# Antibody Fv variants against competence protein ComN

An aspartate on a helix of ComN, a competence protein from Bacillales, lay at the center of this site, where both chains of the starting antibody Fv met. Other acidic residues preceded it, with a loop on one side of this patch and a nonpolar stretch of helix on the other. All structures and changes in binding described here were computed with a model, and none was measured.

Target sequence: MSENFNYVEMRDYIEPFLRSKHEEFQLLGIERLSIDDLWDFVLFTIEKKKADKPSRLYQLVNHVMSLSVNDYMNKLRVDMFKGTEIQLTDDLFSSFN

Starting design: VH: QVQLQESGPGLVKPSETLSLTCTVSGFSITKNSWHWVRQAPGKGLEWLGVINEIGNTLYNTPFTSRLTISVDTSKNQFSLKLSSVTAADTAVYYCARRYIGGLDHWGQGTLVTVSS VL: EIVLTQSPDFQSVTPKEKVTITCRASQSVYINLHWYQQKPDQSPKLLIKHASTLQSGIPSRFSGSGSGTDFTLTINSLEAEDAATYYCQQTFQSPRTFGQGTKLEIK

Predicted starting complex, target first:
Amino acid sequence: MSENFNYVEMRDYIEPFLRSKHEEFQLLGIERLSIDDLWDFVLFTIEKKKADKPSRLYQLVNHVMSLSVNDYMNKLRVDMFKGTEIQLTDDLFSSFN
Amino acid sequence: QVQLQESGPGLVKPSETLSLTCTVSGFSITKNSWHWVRQAPGKGLEWLGVINEIGNTLYNTPFTSRLTISVDTSKNQFSLKLSSVTAADTAVYYCARRYIGGLDHWGQGTLVTVSS
Amino acid sequence: EIVLTQSPDFQSVTPKEKVTITCRASQSVYINLHWYQQKPDQSPKLLIKHASTLQSGIPSRFSGSGSGTDFTLTINSLEAEDAATYYCQQTFQSPRTFGQGTKLEIK
């Protein structure tokens, strides 16, 4: 077995933690984000790590639980400034005020 | 075993509202996000919009003024209303579930014809 | 919005050959790209999720690769039942968008 820890296949095992983080984001005002959108954001943040990517299930859980709304908003801001066309939400507009 | 089924009128007059319902069996609609996708005859797939786990929606840009997606949790159904239809809205309409990135279950699709 | 451009639009193929379809995104979508198969008069069917993860129940002759802007769907040893139209889809940002499709025919 030459392949490393497959994050996509591990999603089901960590589902309760992902749902908890999703509820946290929604309570803090990120209401249009689906749980699968949050999962895609988790994958994005893992791909940005160089040396300390999760390689065990508990490390993946720790990574998910450490993500903040500010981390997500920063990604949205960066995507907007890179000339990426994005569909802005009321929540995003509120963040810029 | 998750199954999705579209229902609604197959013929709609121009300027009226197209109304479809997707009935979900084998899975609770409160657990995932639910999508509408359409396909005009001989054309590709066009994403219309989504309703998420708590009832919030997001629509494709051209449809923001005409499209409403809603959910009825007591019937395990979600619905699409597209107002002010024209012949350009003639298409097969699909409902779908998103799970782990992709749309993993689709309804059979229902053809809606807008007849002038 | 993110535009996905597939190549080729159409390909006539012989059974047992290797077939490659590409999808190019107008900007990076990381691995948030998925592949669907649609046979005539049927609903689309998810084949590959997150660029390279095979959906449960899909034959192993299907594989996906790529990240960022350039993605490839490969059918190793094509079978007659694989005649279909193939679509890529990105879910990196709204609106979710599909490629224009690639139609494969036998012969």
């Amino acid at each position: 077995m030459s392949e490393n820890f497959n994050y996509v296949e591990m999603r089901d095992y960590i589902e309760p933690f992902l749902r908890s983080k999703h509820e946290e984001f929604q309570l803090l005002g990120i209401e249009r984000l689906s749980i699968d959108d949050l999962w895609d954001f988790v994958l994005f943040t893992i791909e940005k790590k160089k040396a300390d990517k999760p390689s065990r299930l508990y490390q993946l859980v720790n990574h998910v639980m450490s993500l903040s709304v500010n981390d997500y908003m920063n990604k949205l801001r960066v995507d907007m400034f890179k000339g990426t066309e994005i569909q802005l939400t009321d929540d995003l507009f509120s963040s810029f005020n | 075993q998750v199954q999705l089924q579209e229902s609604g009128p197959g013929l709609v007059k121009p300027s009226e509202t197209l109304s479809l319902t997707c009935t979900v069996s084998g899975f609770s609609i409160t657990k995932n996000s639910w999508h509408w996708v359409r396909q005009a005859p001989g054309k590709g797939l066009e994403w219309l919009g989504v309703i998420n786990e708590i009832g919030n929606t997001l629509y494709n840009t051209p449809f923001t003024s005409r499209l409403t997606i809603s959910v009825d949790t007591s019937k395990n159904q979600f619905s699409l209303k597209l107002s002010s239809v024209t012949a350009a809205d003639t298409a097969v309409y699909y409902c779908a579930r998103r799970y782990i990135g992709g749309l993993d279950h689709w309804g059979q699709g229902t053809l809606v014809t807008v007849s002038s | 919005e993110i535009v996905l451009t597939q190549s080729p639009d159409f390909q006539s193929v012989t059974p047992k050959e290797k077939v490659t379809i590409t999808c190019r995104a107008s900007q990076s979508v990381y691995i948030n790209l998925h592949w669907y198969q649609q046979k005539p008069d049927q609903s689309p069917k998810l084949l590959i999720k997150h660029a390279s993860t095979l959906q449960s129940g899909i034959p192993s002759r299907f594989s996906g690769s790529g990240s960022g802007t350039d993605f490839t769907l490969t059918i190793n040893s094509l079978e007659a039942e694989d005649a279909a139209t193939y679509y890529c889809q990105q879910t990196f940002q709204s609106p979710r968008t599909f490629g224009q499709g690639t139609k494969l025919e036998i012969k």

Residues are numbered sequentially along each chain, not by an antibody scheme. Binder residues are marked heavy-chain or light-chain. Each trial made one replacement in the current lead, initially the starting design, and was compared with that lead.

## CDR-L1 and CDR-H1 at the flanks

Trial 1 made light-chain Y30W in CDR-L1, where the tyrosine rested against target Phe44. The calculation strongly disfavored the variant and gave no reliable structure for its complex. Tryptophan is also aromatic, but its larger ring system may not have fitted the space beside the target helix.

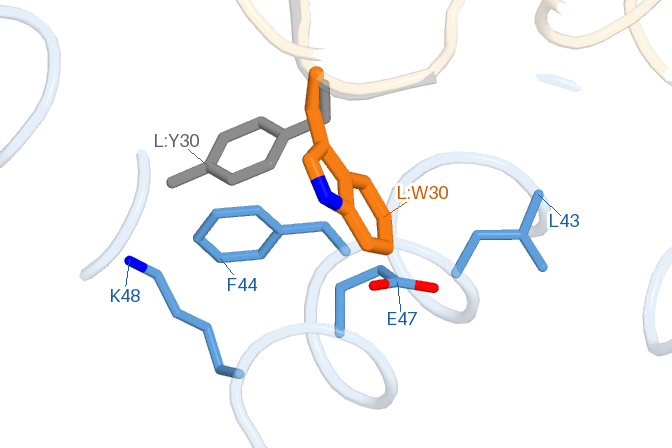
Light-chain Y30W is laid onto the earlier design's pose, with the old side chain in gray, the new one in orange and target Leu43, Phe44, Glu47 and Lys48 in blue. The close-ups each come from a single predicted structure, whose polar contacts are dashed; the description keeps to bonds found in a majority of the models.

In trial 2, heavy-chain K31Y changed a CDR-H1 residue whose backbone formed a hydrogen bond with target Arg19. It underperformed in silico, and its placement on the target was uncertain. Tyrosine could in principle make the same backbone bond, so that contact did not explain the result. Losing a positive charge near a largely acidic surface may have contributed.

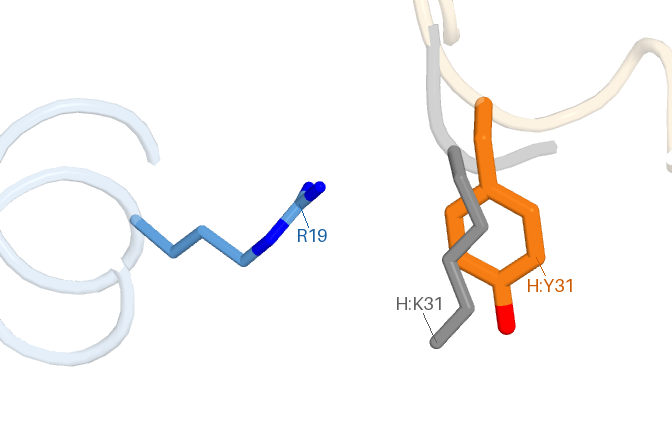
Heavy-chain K31Y is shown beside target Arg19.

## The CDR3 loops at the acidic patch

Heavy-chain R98S, in trial 3, replaced a CDR-H3 arginine that lay against target Asp36 and formed salt bridges with target Asp37 and Asp40. This replacement was heavily disfavored by the calculation. No dependable pose emerged, but serine is short and neutral, and probably could neither reach the clustered carboxylates nor offset their charge.

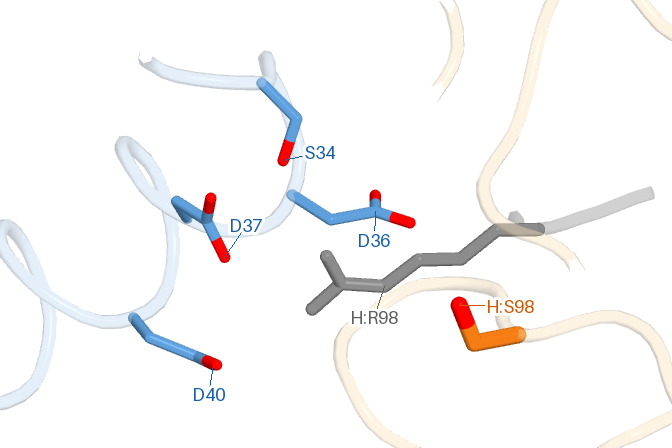
Heavy-chain R98S appears with target Ser34, Asp36, Asp37 and Asp40.

Trial 4 introduced light-chain T91D in CDR-L3, where the threonine only grazed target Asp40. The variant underperformed by a wide margin in silico, and its contacts could not be assigned. A likely cause was repulsion between the new carboxylate and the target's aspartates, since charge can matter even where direct contact is slight.

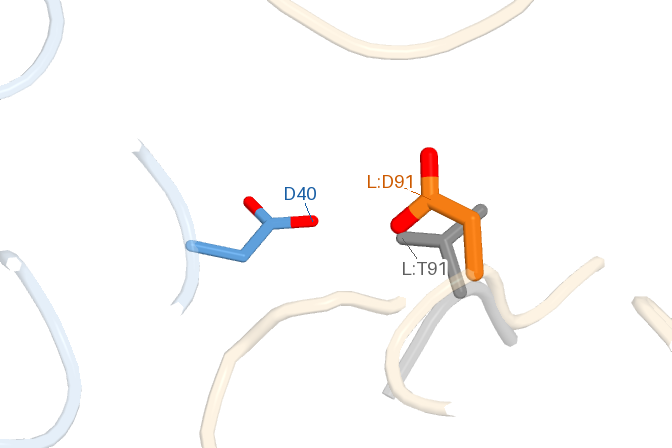
Light-chain T91D is overlaid on the earlier design's pose near target Asp40.

## CDR-H2 and CDR-L2

Trial 5 tested heavy-chain E53T. The CDR-H2 glutamate lay along target Ser34 and Ile35, where the loop enters the helix, and hydrogen-bonded to the Ile35 backbone. The calculation disfavored threonine strongly, leaving the bound arrangement unresolved. Backbone NH groups at the start of a helix are good partners for a carboxylate, and a short, branched side chain may have been unable to reach them.

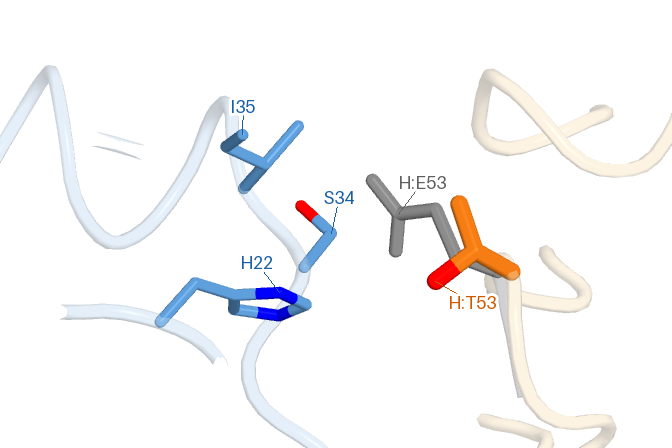
Heavy-chain E53T is placed on the earlier design's pose with target His22, Ser34 and Ile35.

Light-chain T53Y followed in trial 6, at a CDR-L2 threonine in contact with target Val8. It underperformed the current lead in silico. The complex could not be modelled with confidence, so crowding of the target's N-terminal segment by the large ring was only a possible explanation.

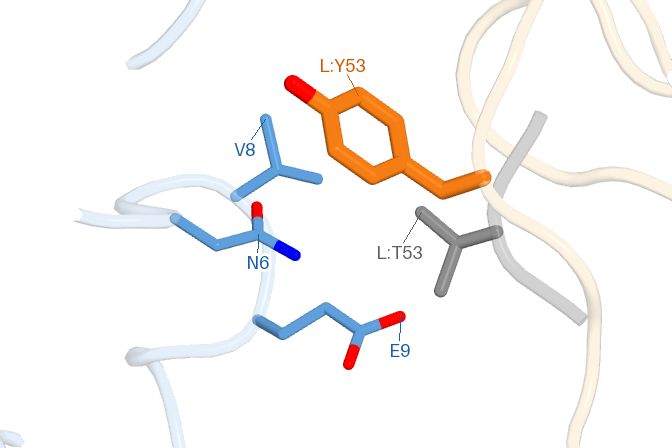
Light-chain T53Y is drawn with target Asn6, Val8 and Glu9.

In trial 7, heavy-chain N52D altered a CDR-H2 asparagine that hydrogen-bonded to the backbone of target Glu31 and touched target Ser34. The replacement was disfavored by the calculation and yielded no trustworthy pose. Aspartate has nearly the same shape but lacks the amide's hydrogen-bond donor. It may have given up the backbone bond while adding negative charge beside a target glutamate.

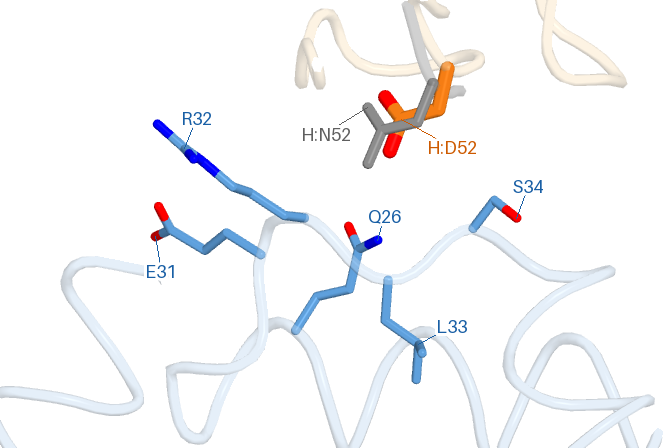
Heavy-chain N52D is superimposed on the earlier design's pose beside target Glu31, Arg32, Leu33 and Ser34.

Trial 8, heavy-chain E53N, returned to the glutamate that contacted target Ser34 and bonded to the backbone of target Ile35. Asparagine greatly underperformed in silico, again without a reliable structure. Like threonine, it is polar but shorter than glutamate and uncharged. Polarity alone thus seemed insufficient, although these variants did not separate reach from charge.

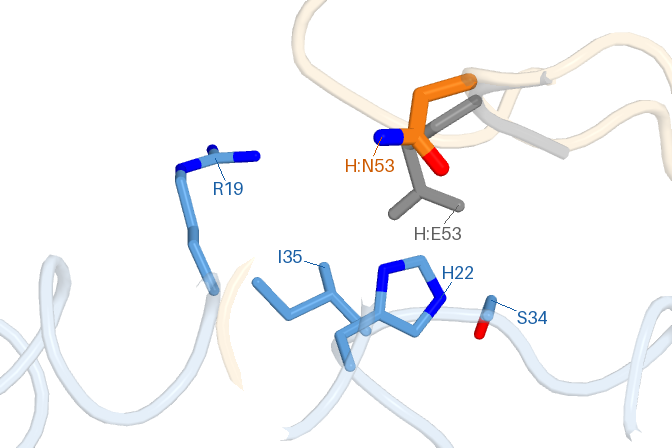
Heavy-chain E53N is laid onto the earlier design's pose among target Arg19, His22, Ser34 and Ile35.

Heavy-chain L58Y was the replacement in trial 9, at a CDR-H2 leucine that made only glancing contact with target Arg32 and Gln87. It was strongly disfavored by the calculation, and its binding geometry remained uncertain. The leucine's sparse contacts did not account for so large an effect. The starting design remained the current lead.

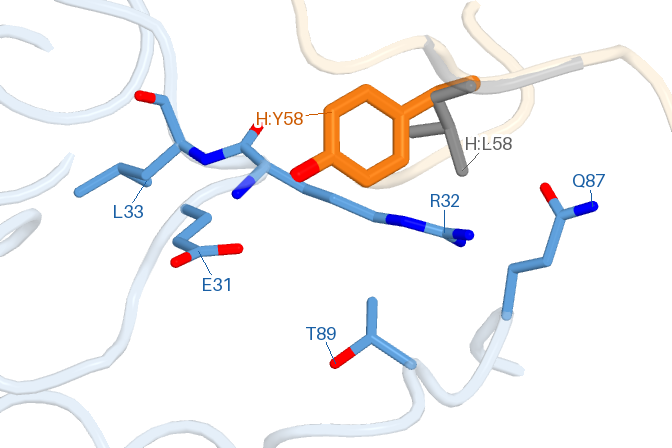
Heavy-chain L58Y is overlaid on the earlier design's pose near target Glu31, Arg32, Leu33, Gln87 and Thr89.

## CDR-H3 around target Asp36

Trial 10 made heavy-chain I100G. The isoleucine side chain leaned on target Arg11, while its backbone hydrogen-bonded to target Asp36. The variant far outperformed the starting design in silico and became the current lead.

Glycine kept the backbone bond, and contacts shifted elsewhere. Heavy-chain Asn52 gained a hydrogen bond to the backbone of target Leu33, and heavy-chain Leu58 settled against target Arg32. On the other hand, heavy-chain Glu53 came close to the like charge of target Asp36, and light-chain Thr53 left target Val8. Removing the branched side chain may have relieved crowding or freed the loop backbone, letting CDR-H2 sit more closely on the target.

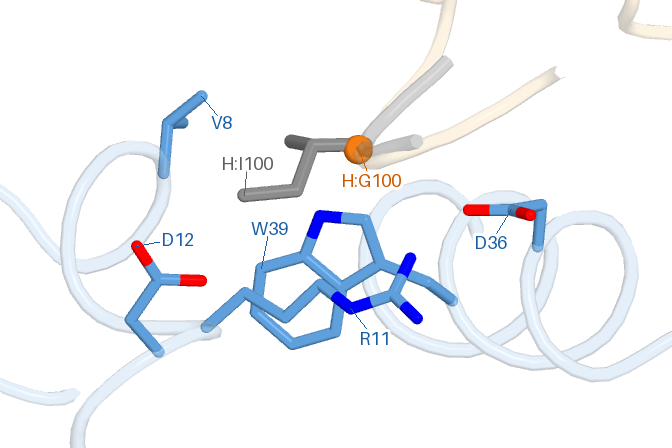
Heavy-chain I100G is shown with target Val8, Arg11, Asp12, Asp36 and Trp39.

On this new background, trial 11 tested heavy-chain R98L, at the arginine that touched target Asp36 and paired with target Asp37 and Asp40. The calculation heavily disfavored it. Leucine still contacted Asp36, but the salt bridges were gone. Heavy-chain Asn52 and light-chain Asn32 also lost their hydrogen bonds to the backbones of target Leu33 and Asp40, respectively, although heavy-chain Glu53 was no longer close to target Asp36. Together with the serine variant, this suggested that nonpolar bulk could not stand in for arginine's charged tip.

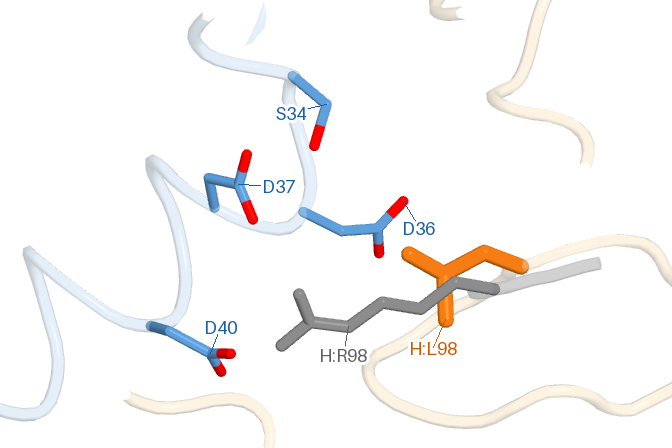
Heavy-chain R98L is drawn against target Ser34, Asp36, Asp37 and Asp40.

## The light chain between target Val8 and Asp40

Trial 12 introduced light-chain T53S, where the threonine now rested on target Glu9. Serine was favored by the calculation and was carried forward. It formed a hydrogen bond with Glu9, perhaps because a hydroxyl without a neighboring methyl group could turn more freely toward the carboxylate. A preference for a small polar residue also fitted the earlier result with tyrosine.

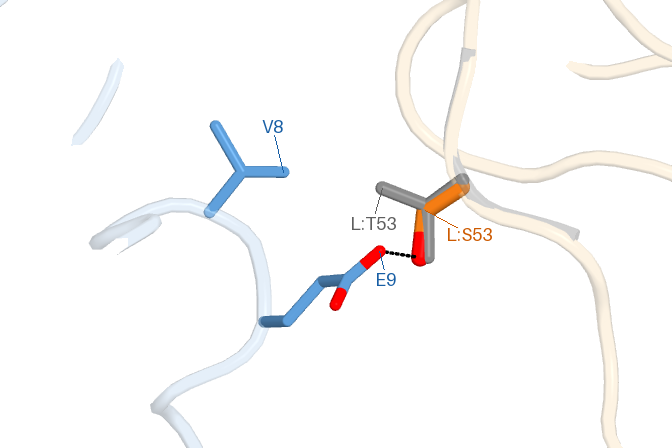
Light-chain T53S appears beside target Val8 and Glu9.

In trial 13, light-chain H50K replaced a CDR-L2 histidine that contacted target Val8 and Leu43 and hydrogen-bonded to target Asp40. It underperformed severely in silico, with no dependable model of the complex. Although a positive charge might seem suited to Asp40, flexible lysine probably could not reproduce a compact ring that served polar and nonpolar neighbors at once.

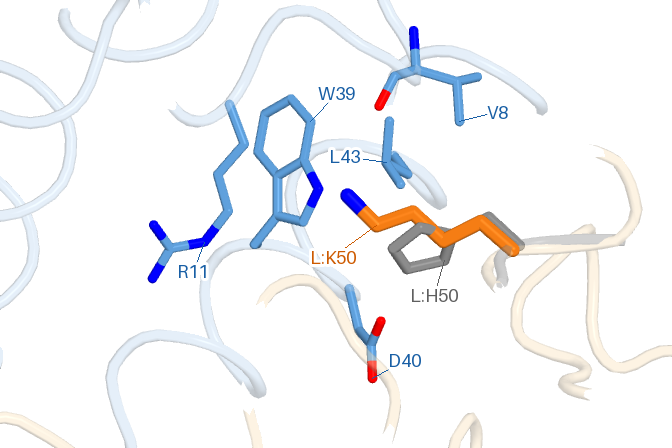
Light-chain H50K is placed on the earlier design's pose with target Val8, Arg11, Trp39, Asp40 and Leu43.

Light-chain N32I, in trial 14, changed a CDR-L1 asparagine that lay against target Asp40 and hydrogen-bonded to its backbone. The variant outperformed the current lead in silico and took its place. Isoleucine retained the contact without the hydrogen bond. Light-chain Ile31 also lost contact with target Leu43, and the backbone of light-chain Ser94 lost a hydrogen bond to target Glu85. These changes did not explain the gain, though a nonpolar side chain may have been less costly to bury than an amide.

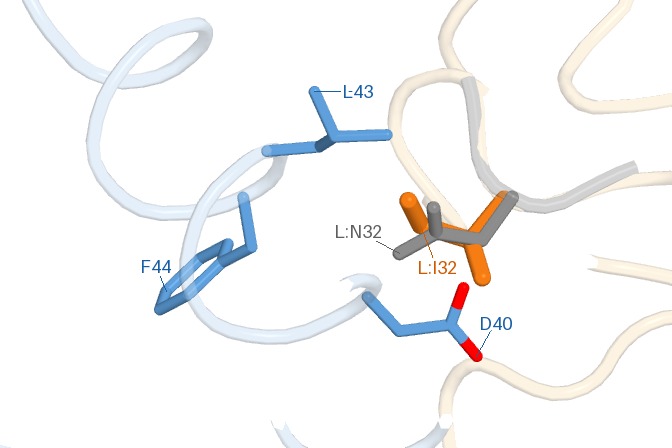
Light-chain N32I is shown next to target Asp40, Leu43 and Phe44.

## The heavy chain along the target's N-terminal region

Trial 15 made heavy-chain G101Y in CDR-H3, where the glycine just brushed target Asp36. The calculation strongly disfavored this replacement. Tyrosine reached target Val8, but heavy-chain Tyr99 lost its hydrogen bond to target Asp12, heavy-chain Asn52 lost its bond to the backbone of target Leu33, and heavy-chain Glu53 parted from target His22. Making room for the ring apparently displaced the heavy chain.

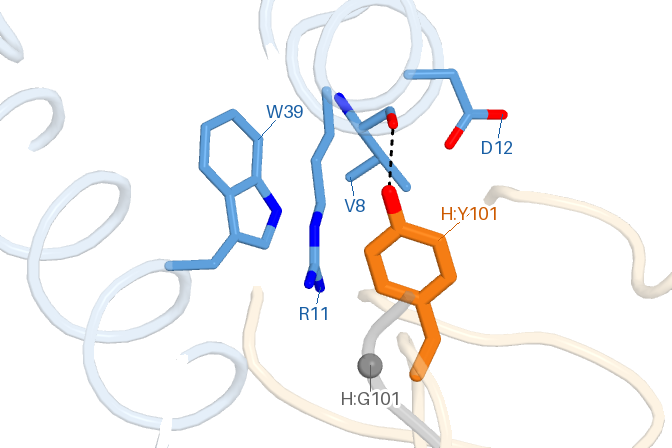
Heavy-chain G101Y is drawn with target Val8, Arg11, Asp12 and Trp39.

In trial 16, heavy-chain I54E altered a CDR-H2 isoleucine that touched target Gln26 and Glu31. It performed about level with the current lead in silico and was not kept. Glutamate held the Gln26 contact but not the one with Glu31, and heavy-chain Leu58 came away from target Arg32. Those contacts may have contributed little, or their loss may have been offset by better solvation of the new side chain.

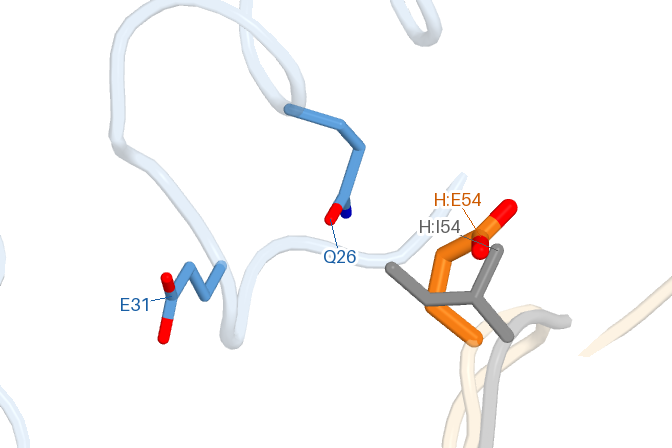
Heavy-chain I54E appears with target Gln26 and Glu31.

Trial 17 tested heavy-chain Y99K, at a CDR-H3 tyrosine that lay against target Arg11 and Asp12 and hydrogen-bonded to the latter. The calculation neither favored nor disfavored it appreciably, so the tyrosine stayed. Lysine made only marginal contact with target Asp36. The contacts did not explain the tie, although longer-range attraction to the acidic surface may have compensated.

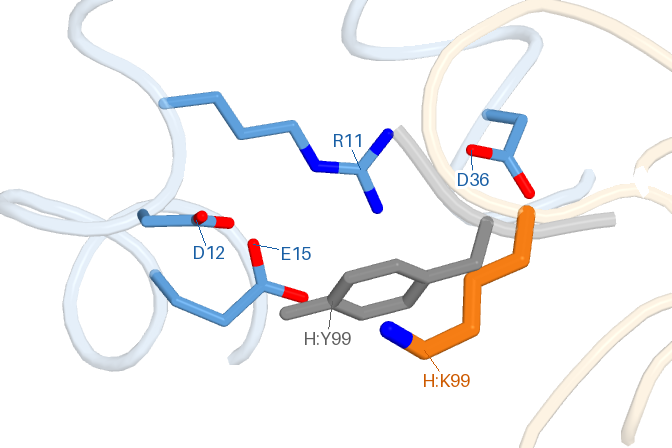
Heavy-chain Y99K is shown among target Arg11, Asp12, Glu15 and Asp36.

## The interface as a whole

The best design of the series carried heavy-chain I100G with light-chain N32I+T53S. It far outperformed the starting design in silico, and its interface was predicted with confidence.

Final design: VH: QVQLQESGPGLVKPSETLSLTCTVSGFSITKNSWHWVRQAPGKGLEWLGVINEIGNTLYNTPFTSRLTISVDTSKNQFSLKLSSVTAADTAVYYCARRYGGGLDHWGQGTLVTVSS VL: EIVLTQSPDFQSVTPKEKVTITCRASQSVYIILHWYQQKPDQSPKLLIKHASSLQSGIPSRFSGSGSGTDFTLTINSLEAEDAATYYCQQTFQSPRTFGQGTKLEIK

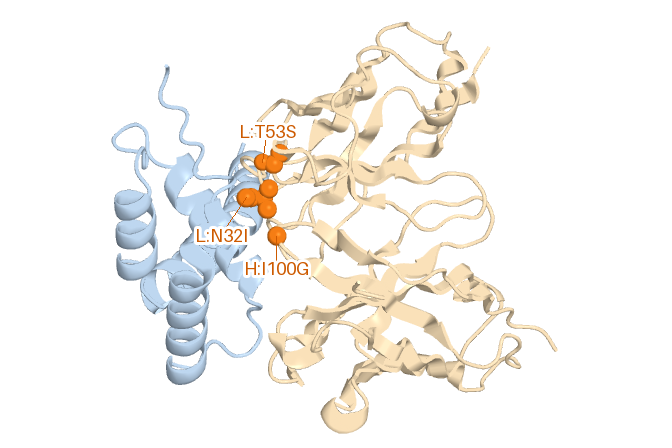
The whole final complex is shown with the target in pale blue, the binder in pale orange and the side chains that differ from the start as orange spheres.

The predictions favored a binder that met the target's acidic patch with arginines and hydrogen bonds. Heavy-chain Arg98 paired with target Asp37 and Asp40, supported by light-chain Arg96, which was never varied, and by a neutral hydroxyl at light-chain Thr91. Along the target loop and the start of the helix, they favored an amide at heavy-chain 52 and a glutamate at heavy-chain 53, both bonding to target backbone. On the light-chain side, the preferred residues were Tyr30 against target Phe44, His50 between target Val8 and Leu43, nonpolar Ile32 over target Asp40 and small, polar Ser53 beside target Glu9.

Glycine was preferred to the larger residues compared at heavy-chain 100 and 101, while heavy-chain 54 and 99 each tolerated a charged replacement. The predictions argued against new carboxylates at light-chain 91 or heavy-chain 52, shorter neutral residues at heavy-chain 53 or 98, and lysine at light-chain 50. They also disfavored added aromatic bulk wherever it was tried.